Mutations at the interface between a nanobody and a cupin domain protein

A lone tryptophan, carried on a loop, marks a surface of strands and loops on a cupin domain-containing protein from the Terrabacteria group. This protein is the target, and the binder is a nanobody (VHH). All structures here are computed rather than measured, as is every verdict on whether a mutation strengthens binding, weakens it or leaves it alone.

The target sequence, possibly one domain of a larger protein, is: MKQKEYFIEHLKLQKHVEGGWYAKTYASDITINDKSIASSIYFLLDDTNFSAYHKLTSDEIWYYHYGSSLHVSMIDLEGTLHDIKIGPNLEEGEVLQYTVPKEWIFASYVETGFSVVGCMVAPGFTYDDFKLYSYPELVERYPQHQSMIRKLTR

The starting nanobody is: QVQLQESGGGLVQPGGSLRLSCAASGFTLRYHYMSWVRQAPGEGREWVSYILPQVNLIYYARSVKGRFTIARDNVKNTLYLLMDSLKSDDTAVYYCARQTRPPIKLEYFDHWGQGTQVTVSS

Folding the sequences together gives this model.
């Protein structure tokens, strides 16, 4: 079994300020409306941290690569909470790939160990497309999800 | 408002076929774990089949594998159960059920339809 340090070193992952480790892998030279048509990263998350609730204006596709299952926790446009496991145990309801729809608010966490995934956004990522949420912001809008919001916000 | 409405049940002879439908409204069906569950007279609820969100990864109970087919139509927002080679043991009320988190367990279903009766008798 490879350890998380193996992937951090060999994939040259950098700490993300809001959780996890990442490295850019691709950004298309083709643009539409001044945005790359696609960009992607490697993302590594372990059980000591999480990726906090945020929103994008693009779809984001998650691809399992290695390690433990990773939860993607989402609040959809109707305010319903979803929790999807990205991982290799298909008979247990895990998926190898999942598309987070644009405008959904989402976070991720790992229960034990670490997970390495790919994440692709189309159109490609810009900071103008990104919104990070705080606990007060989300709990005011979605008080019914307070427990999960507390868990996955800074 | 979340609603699930089953239809397509009826009386059929052993060896016959039926197609059940579950029309969903108030949510987008393809983003949820969706199941068919049945309840025979005097019995508890028995999971029959489920389909995972977004992907066509599908699982069946052993008692129906090879005879039943679950399918999802994302355009119509409708779940189907195609039942072939029906046996008297398949007689039950069939429910469509939704869940938003893993693992697949009956206690985690947050919405149920009203059910549709399937009766298999000679």
């Amino acid at each position: 079994m490879k350890q998380k340090e193996y992937f951090i070193e060999h994939l040259k992952l950098q700490k993300h300020v809001e959780g996890g480790w990442y490295a850019k892998t691709y950004a298309s030279d083709i643009t539409i409306n001044d945005k790359s048509i696609a960009s992607s990263i490697y993302f590594l998350l372990d059980d000591t941290n999480f990726s906090a609730y945020h929103k994008l204006t693009s779809d984001e596709i998650w691809y399992y690569h290695y390690g433990s299952s990773l939860h993607v926790s989402m609040i959809d446009l109707e305010g319903t909470l979803h929790d999807i496991k990205i991982g290799p145990n298909l008979e247990e309801g895990e998926v190898l790939q999942y598309t987070v729809p644009k405008e959904w608010i989402f976070a991720s966490y790992v229960e034990t160990g670490f997970s390495v995934v790919g994440c692709m956004v189309a159109p490609g990522f810009t900071y103008d497309d990104f919104k990070l949420y705080s606990y007060p912001e989300l709990v005011e809008r979605y008080p019914q999800h307070q427990s999960m919001i507390r868990k996955l916000t800074r | 408002q979340v609603q699930l409405q089953e239809s397509g049940g009826g009386l059929v002879q052993p060896g016959g076929s039926l197609r059940l439908s579950c029309a969903a409204s108030g949510f987008t069906l393809r983003y949820h774990y969706m199941s068919w569950v049945r309840q025979a007279p005097g019995e508890g609820r028995e999971w029959v089949s489920y389909i995972l969100p977004q992907v066509n990864l599908i699982y069946y109970a052993r008692s129906v594998k090879g005879r039943f087919t679950i399918a999802r139509d994302n355009v119509k927002n409708t779940l189907y159960l195609l039942m072939d080679s029906l046996k008297s043991d398949d007689t039950a009320v069939y429910y469509c059920a939704r869940q938003t988190r893993p693992p697949i367990k009956l206690e985690y279903f947050d919405h149920w339809g009203q059910g549709t009766q399937v009766t298999v008798s000679s």

Numbering is sequential along each chain and follows no antibody scheme, and all mutations are in the binder. At the start, CDR1 rests on the target's His82, Ile84, Gly93, Pro101 and Trp104. CDR2 extends from the target's Leu90 loop to Tyr98 and Thr99, while CDR3 lies along the target strand from Leu81 to Lys85. Each design is made from the running best and compared with it.

The first design, Gln54→His, is predicted to impair binding severely. In CDR2, Gln54 lies against the target's Tyr98 and Thr99 and hydrogen-bonds to the Thr99 backbone. With histidine, no reliable binding arrangement emerges. A shorter, stiffer side chain may be unable to place a polar group where the glutamine amide sits.

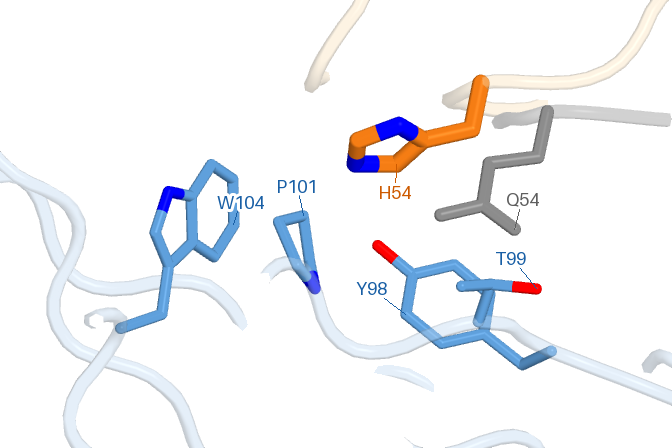
Gln54→His, with the old side chain in gray, the new one in orange, and the target's Tyr98, Thr99, Pro101 and Trp104 in blue. Here and below, any dashes link polar atoms that lie close in one sampled model; some don't hold up in repeat predictions, and the text doesn't count them.

Tyr59→Phe/Pro102→Ala is predicted to be beneficial and becomes the running best. In CDR2, phenylalanine gives up the hydroxyl's hydrogen bonds to the backbone of target Leu90 and Glu91 but keeps a ring against both. In CDR3, alanine stays on target Lys85 and adds a main-chain hydrogen bond with target Asp83, plausibly through the amide hydrogen that proline lacks. Either mutation could account for the gain.

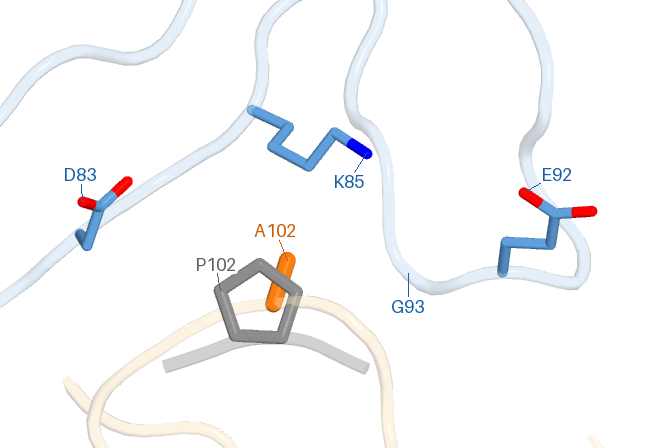
Pro102→Ala beside the target's Asp83, Lys85, Glu92 and Gly93.

With His32→Tyr, computed binding goes up, and the mutation is carried forward. This CDR1 position still leans on target His82 and now also hydrogen-bonds to target Asp76, suggesting that the longer side chain brings a donor within reach of the carboxylate. CDR3 adjusts too: Thr100 meets target His82, and Ala102 touches target Gly93 while losing its main-chain bond to Asp83.

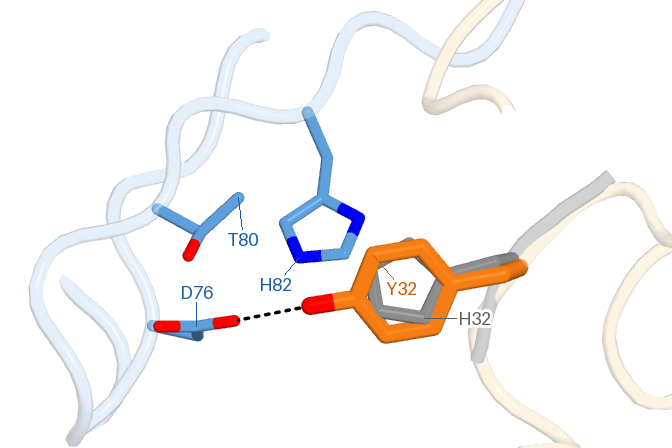
His32→Tyr with the target's Asp76, Thr80 and His82.

Tyr33→Gln/Gln54→Pro is expected to hurt greatly. Tyr33, in CDR1, covers the target's Ile84 and Gly93 and hydrogen-bonds to the Gly93 backbone. Glutamine lacks its ring, and proline at 54 has no side-chain amide to offer target Thr99. The complex cannot be modelled with confidence, so the share of each loss is unknown.

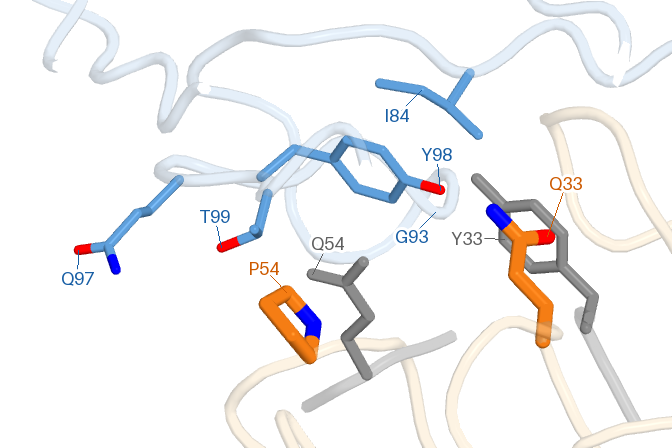
Tyr33→Gln/Gln54→Pro near the target's Ile84, Gly93, Tyr98 and Thr99.

For Tyr33→Met/Tyr50→Leu, computed binding drops sharply. Methionine only grazes target Gly93, losing both the hydrogen bond and the contact with Ile84. In the running best, Tyr50 of CDR2 hydrogen-bonds to the backbone of target Glu91, whereas leucine finds no lasting partner. Hydrophobic bulk alone seems a poor substitute for this pair of tyrosines.

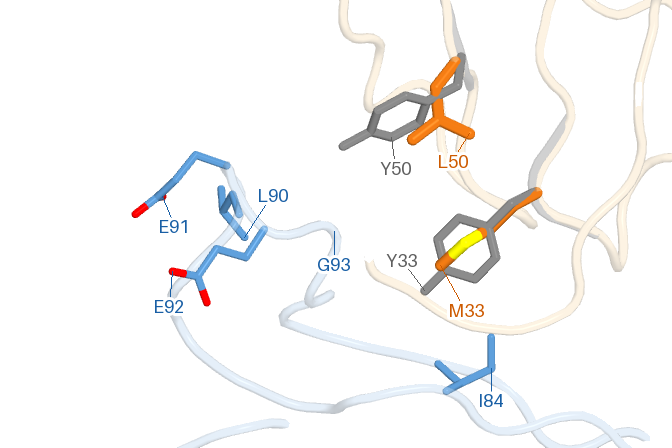
Tyr33→Met/Tyr50→Leu with the target's Ile84 and Leu90 through Gly93.

Tyr33→Val/Tyr50→Phe is predicted to be strongly deleterious. Phe50 rests on target Glu91 without a hydrogen bond, and the short valine makes no stable contact. In CDR3, Ala102 regains its main-chain bond to target Asp83 and yields its place on target Gly93 to Ile104, but these adjustments apparently cannot compensate.

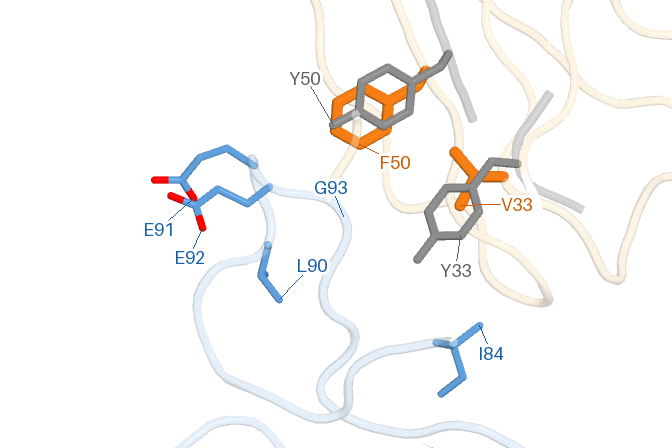
Tyr33→Val/Tyr50→Phe with the target's Ile84 and Leu90 through Gly93.

Tyr33→Asn is predicted to impair binding by a wide margin. Although asparagine can form hydrogen bonds, it holds neither Ile84 nor Gly93 of the target. This design isolates position 33, and suggests that tyrosine serves there by combining a broad packing surface with a hydroxyl that reaches the target's backbone.

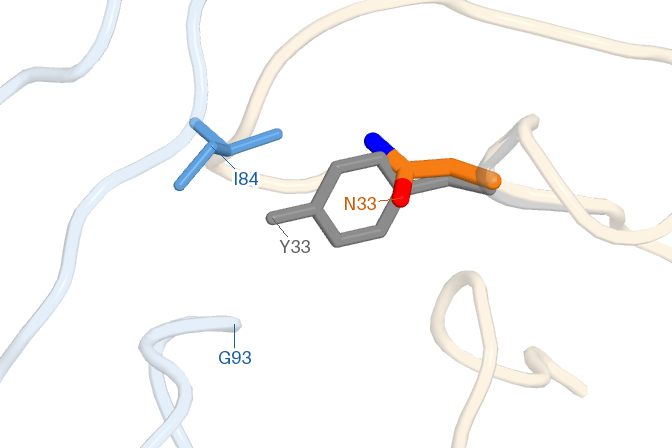
Tyr33→Asn beside the target's Ile84 and Gly93.

Computed binding goes down steeply with Tyr31→Ile/Gln54→Leu. Tyr31 of CDR1 sits against the target's Pro101 and Trp104, a ring-rich surface that isoleucine may fit less well. Leucine approximates glutamine in size, but its side chain cannot hydrogen-bond to target Thr99. The mutant has no dependable placement on the target, so its contacts cannot test either explanation.

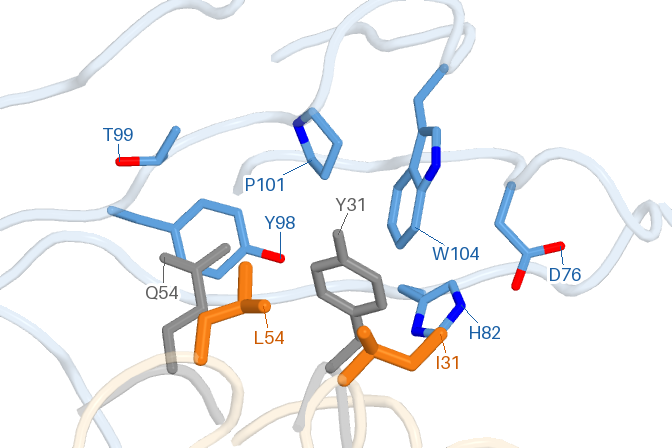
Tyr31→Ile/Gln54→Leu among target residues including Tyr98, Thr99, Pro101 and Trp104.

Ile58→Thr/Ala102→Pro is expected to help, and both mutations enter the running best. The restored proline touches target Lys85 as well as Gly93, where alanine reaches only Gly93, and its ring may also stiffen CDR3. Position 58, in CDR2, has no persistent target contact before or after. An indirect effect there remains possible, so proline cannot take sole credit.

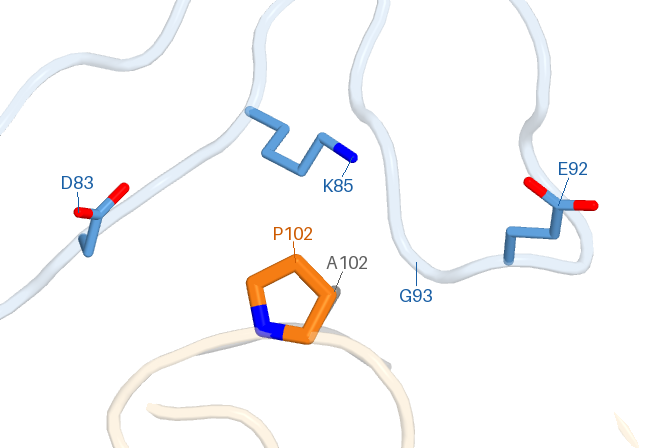
Ala102→Pro with the target's Asp83, Lys85, Glu92 and Gly93.

Gln54→Arg/Thr100→Glu is predicted to be highly deleterious. Thr100 fits closely along the target strand, hydrogen-bonding to the Leu81 backbone, touching His82 and pairing its main chain with Asp83. Glutamate would bring negative charge near that aspartate, and arginine may be too long for the place Gln54 occupies. Both ideas are tentative, since the mutant yields no trustworthy complex.

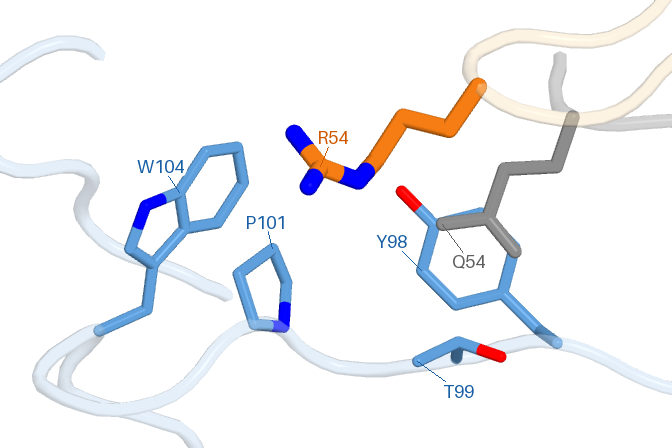
Gln54→Arg near the target's Tyr98, Thr99, Pro101 and Trp104.

Tyr33→Asn/Arg101→Tyr is expected to hurt badly. It removes the ring over target Ile84 and Gly93, along with the CDR3 positive charge beside target Asp83, and the nanobody's position becomes uncertain. Asparagine at 33 is already very costly alone, so little can be inferred about tyrosine at 101.

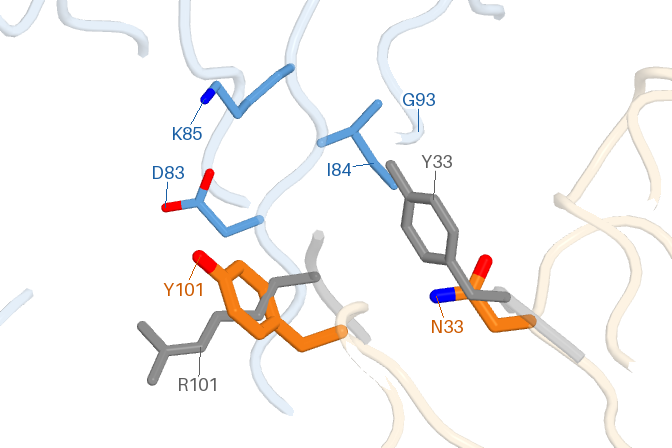
Tyr33→Asn/Arg101→Tyr with the target's Asp83, Ile84, Lys85 and Gly93.

Met34→Ile/Arg101→Lys is predicted to be neutral and is not adopted. Neither residue at CDR1 position 34 engages the target steadily. Lysine lies against target Asp83 as arginine does, consistent with either long, positively charged side chain suiting this acidic neighbour.

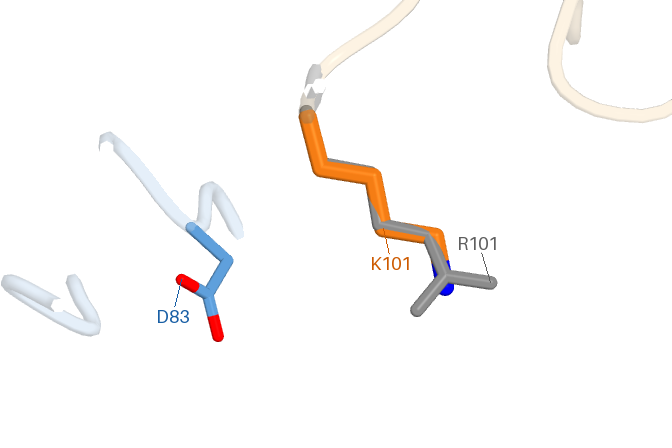
Arg101→Lys next to the target's Asp83.

With Pro53→Ile/Phe59→Tyr, computed binding goes down. Pro53 of CDR2 rests on target Tyr98 in the running best, a contact that isoleucine loses, and Tyr59 keeps target Glu91 but not Leu90. The rest of CDR2 appears to shift: Leu52 leaves target Gly93 and Val95, Val55 settles on target Val95 and Tyr98, and Tyr50 moves its hydrogen bond from the target's Glu91 backbone to that of Gly93. Proline may help shape this loop, although its effect is not isolated.

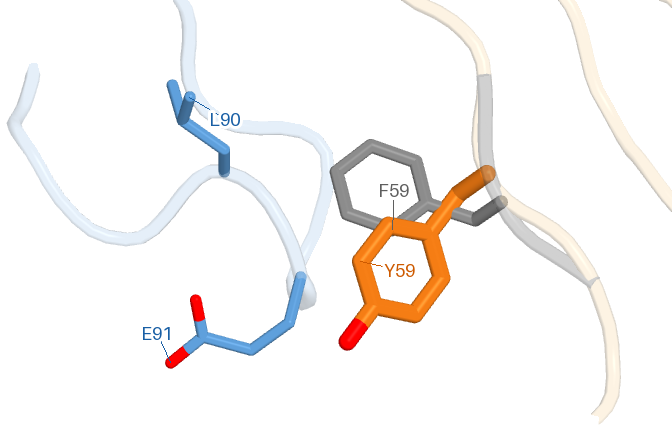
Phe59→Tyr beside the target's Leu90 and Glu91.

Tyr50→Ile/Pro102→Glu is predicted to impair binding. Isoleucine forfeits the hydrogen bond to the backbone of target Glu91 and makes no steady contact in its place. Glutamate stays on target Lys85 but loses Gly93 and comes close to Asp83, where repulsion between carboxylates is a likely cost.

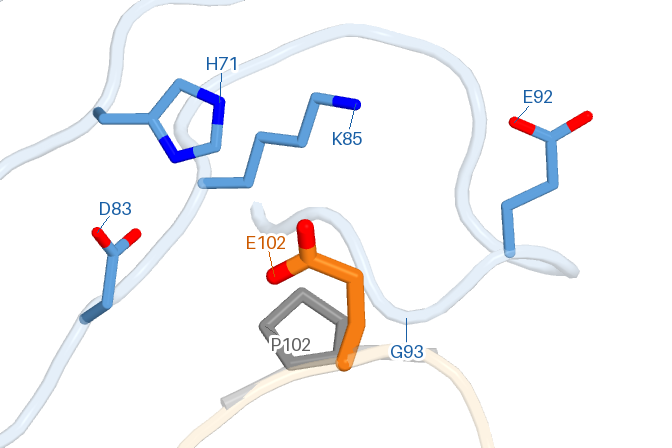
Pro102→Glu among the target's His71, Asp83, Lys85, Glu92 and Gly93.

Tyr31→His/Tyr50→Asn leaves computed binding essentially unchanged, and the running best stands. Histidine keeps a ring on target Trp104 while losing Pro101, and Asn50 has no sustained contact. Unless the two mutations offset each other, the Tyr50 hydrogen bond is dispensable, which points toward Glu102 as the larger problem in the preceding design.

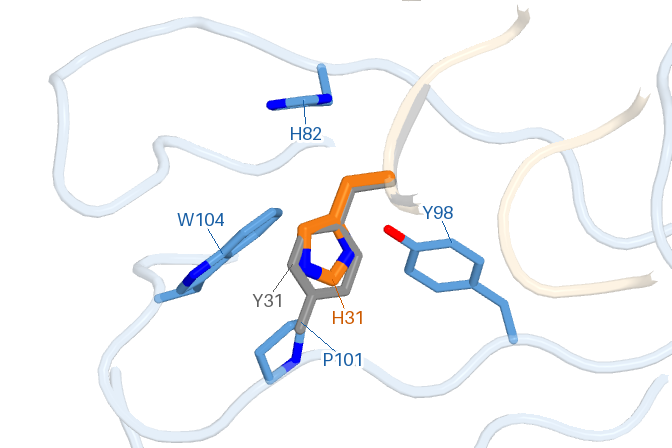
Tyr31→His with the target's His82, Tyr98, Pro101 and Trp104.

For Phe59→Leu/Arg101→Phe, the predicted effect is strongly deleterious. Leucine retains target Glu91 but not Leu90, and phenylalanine meets target Asp83 without a complementary charge. Further away, Tyr32 loses its hydrogen bond to target Asp76, and Tyr33 loses its hold on target Gly93. The binder's Tyr50, Pro53 and Pro102 gain contacts with the target's Gly93, Ile84 and Asp83, respectively, so the nanobody may have shifted at the expense of CDR1.

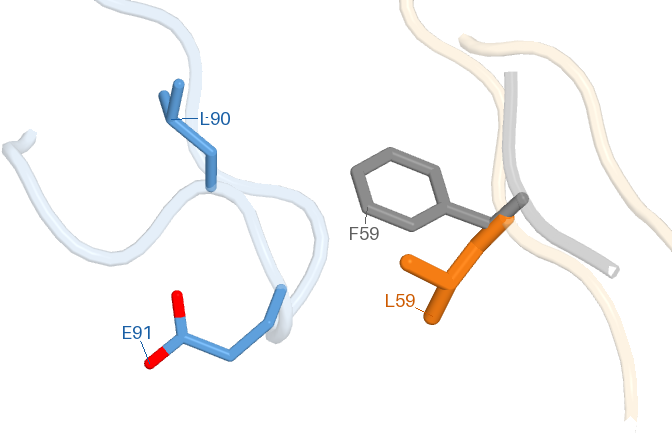
Phe59→Leu beside the target's Leu90 and Glu91.

The best design overall carries His32→Tyr/Ile58→Thr/Tyr59→Phe, with position 102 back at its original proline. It is predicted to bind far better than the starting nanobody, and its interface is modelled with confidence.

Its sequence is: QVQLQESGGGLVQPGGSLRLSCAASGFTLRYYYMSWVRQAPGEGREWVSYILPQVNLTFYARSVKGRFTIARDNVKNTLYLLMDSLKSDDTAVYYCARQTRPPIKLEYFDHWGQGTQVTVSS

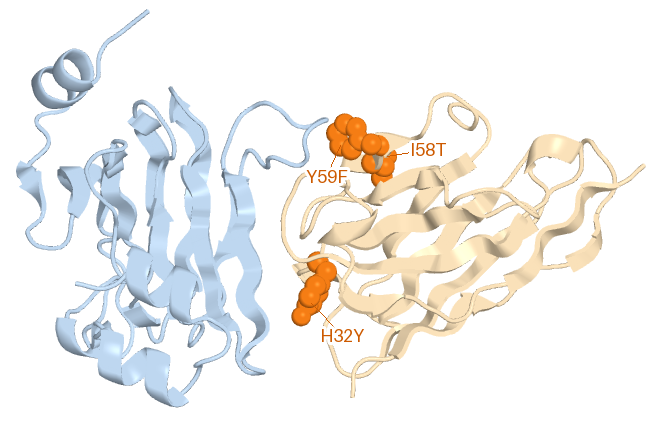
The final complex, with the target in pale blue, the binder in pale orange, and the side chains that differ from the start as orange spheres.

The predictions favor a binder that packs against this target while hydrogen-bonding to its exposed backbone. The clearest requirements are tyrosine at 33, spanning target Ile84 and Gly93, and glutamine at 54, reaching target Thr99. Every design that replaces either fares far worse. Tyrosine is preferred to histidine at 32, probably because it reaches target Asp76. Less certainly, since the evidence comes from paired mutations, the predictions favor phenylalanine at 59 against target Leu90 and Glu91, prolines at 53 and 102, threonine at 100 along the target strand, and arginine or lysine at 101.

Positions 31 and 50 look more forgiving, tolerating histidine and asparagine together, with a ring still on the target's tryptophan. The changes to avoid, on these predictions, are removing the tyrosine at 33, removing the amide at 54, and probably placing acidic residues at 100 or 102 near the target's Asp83.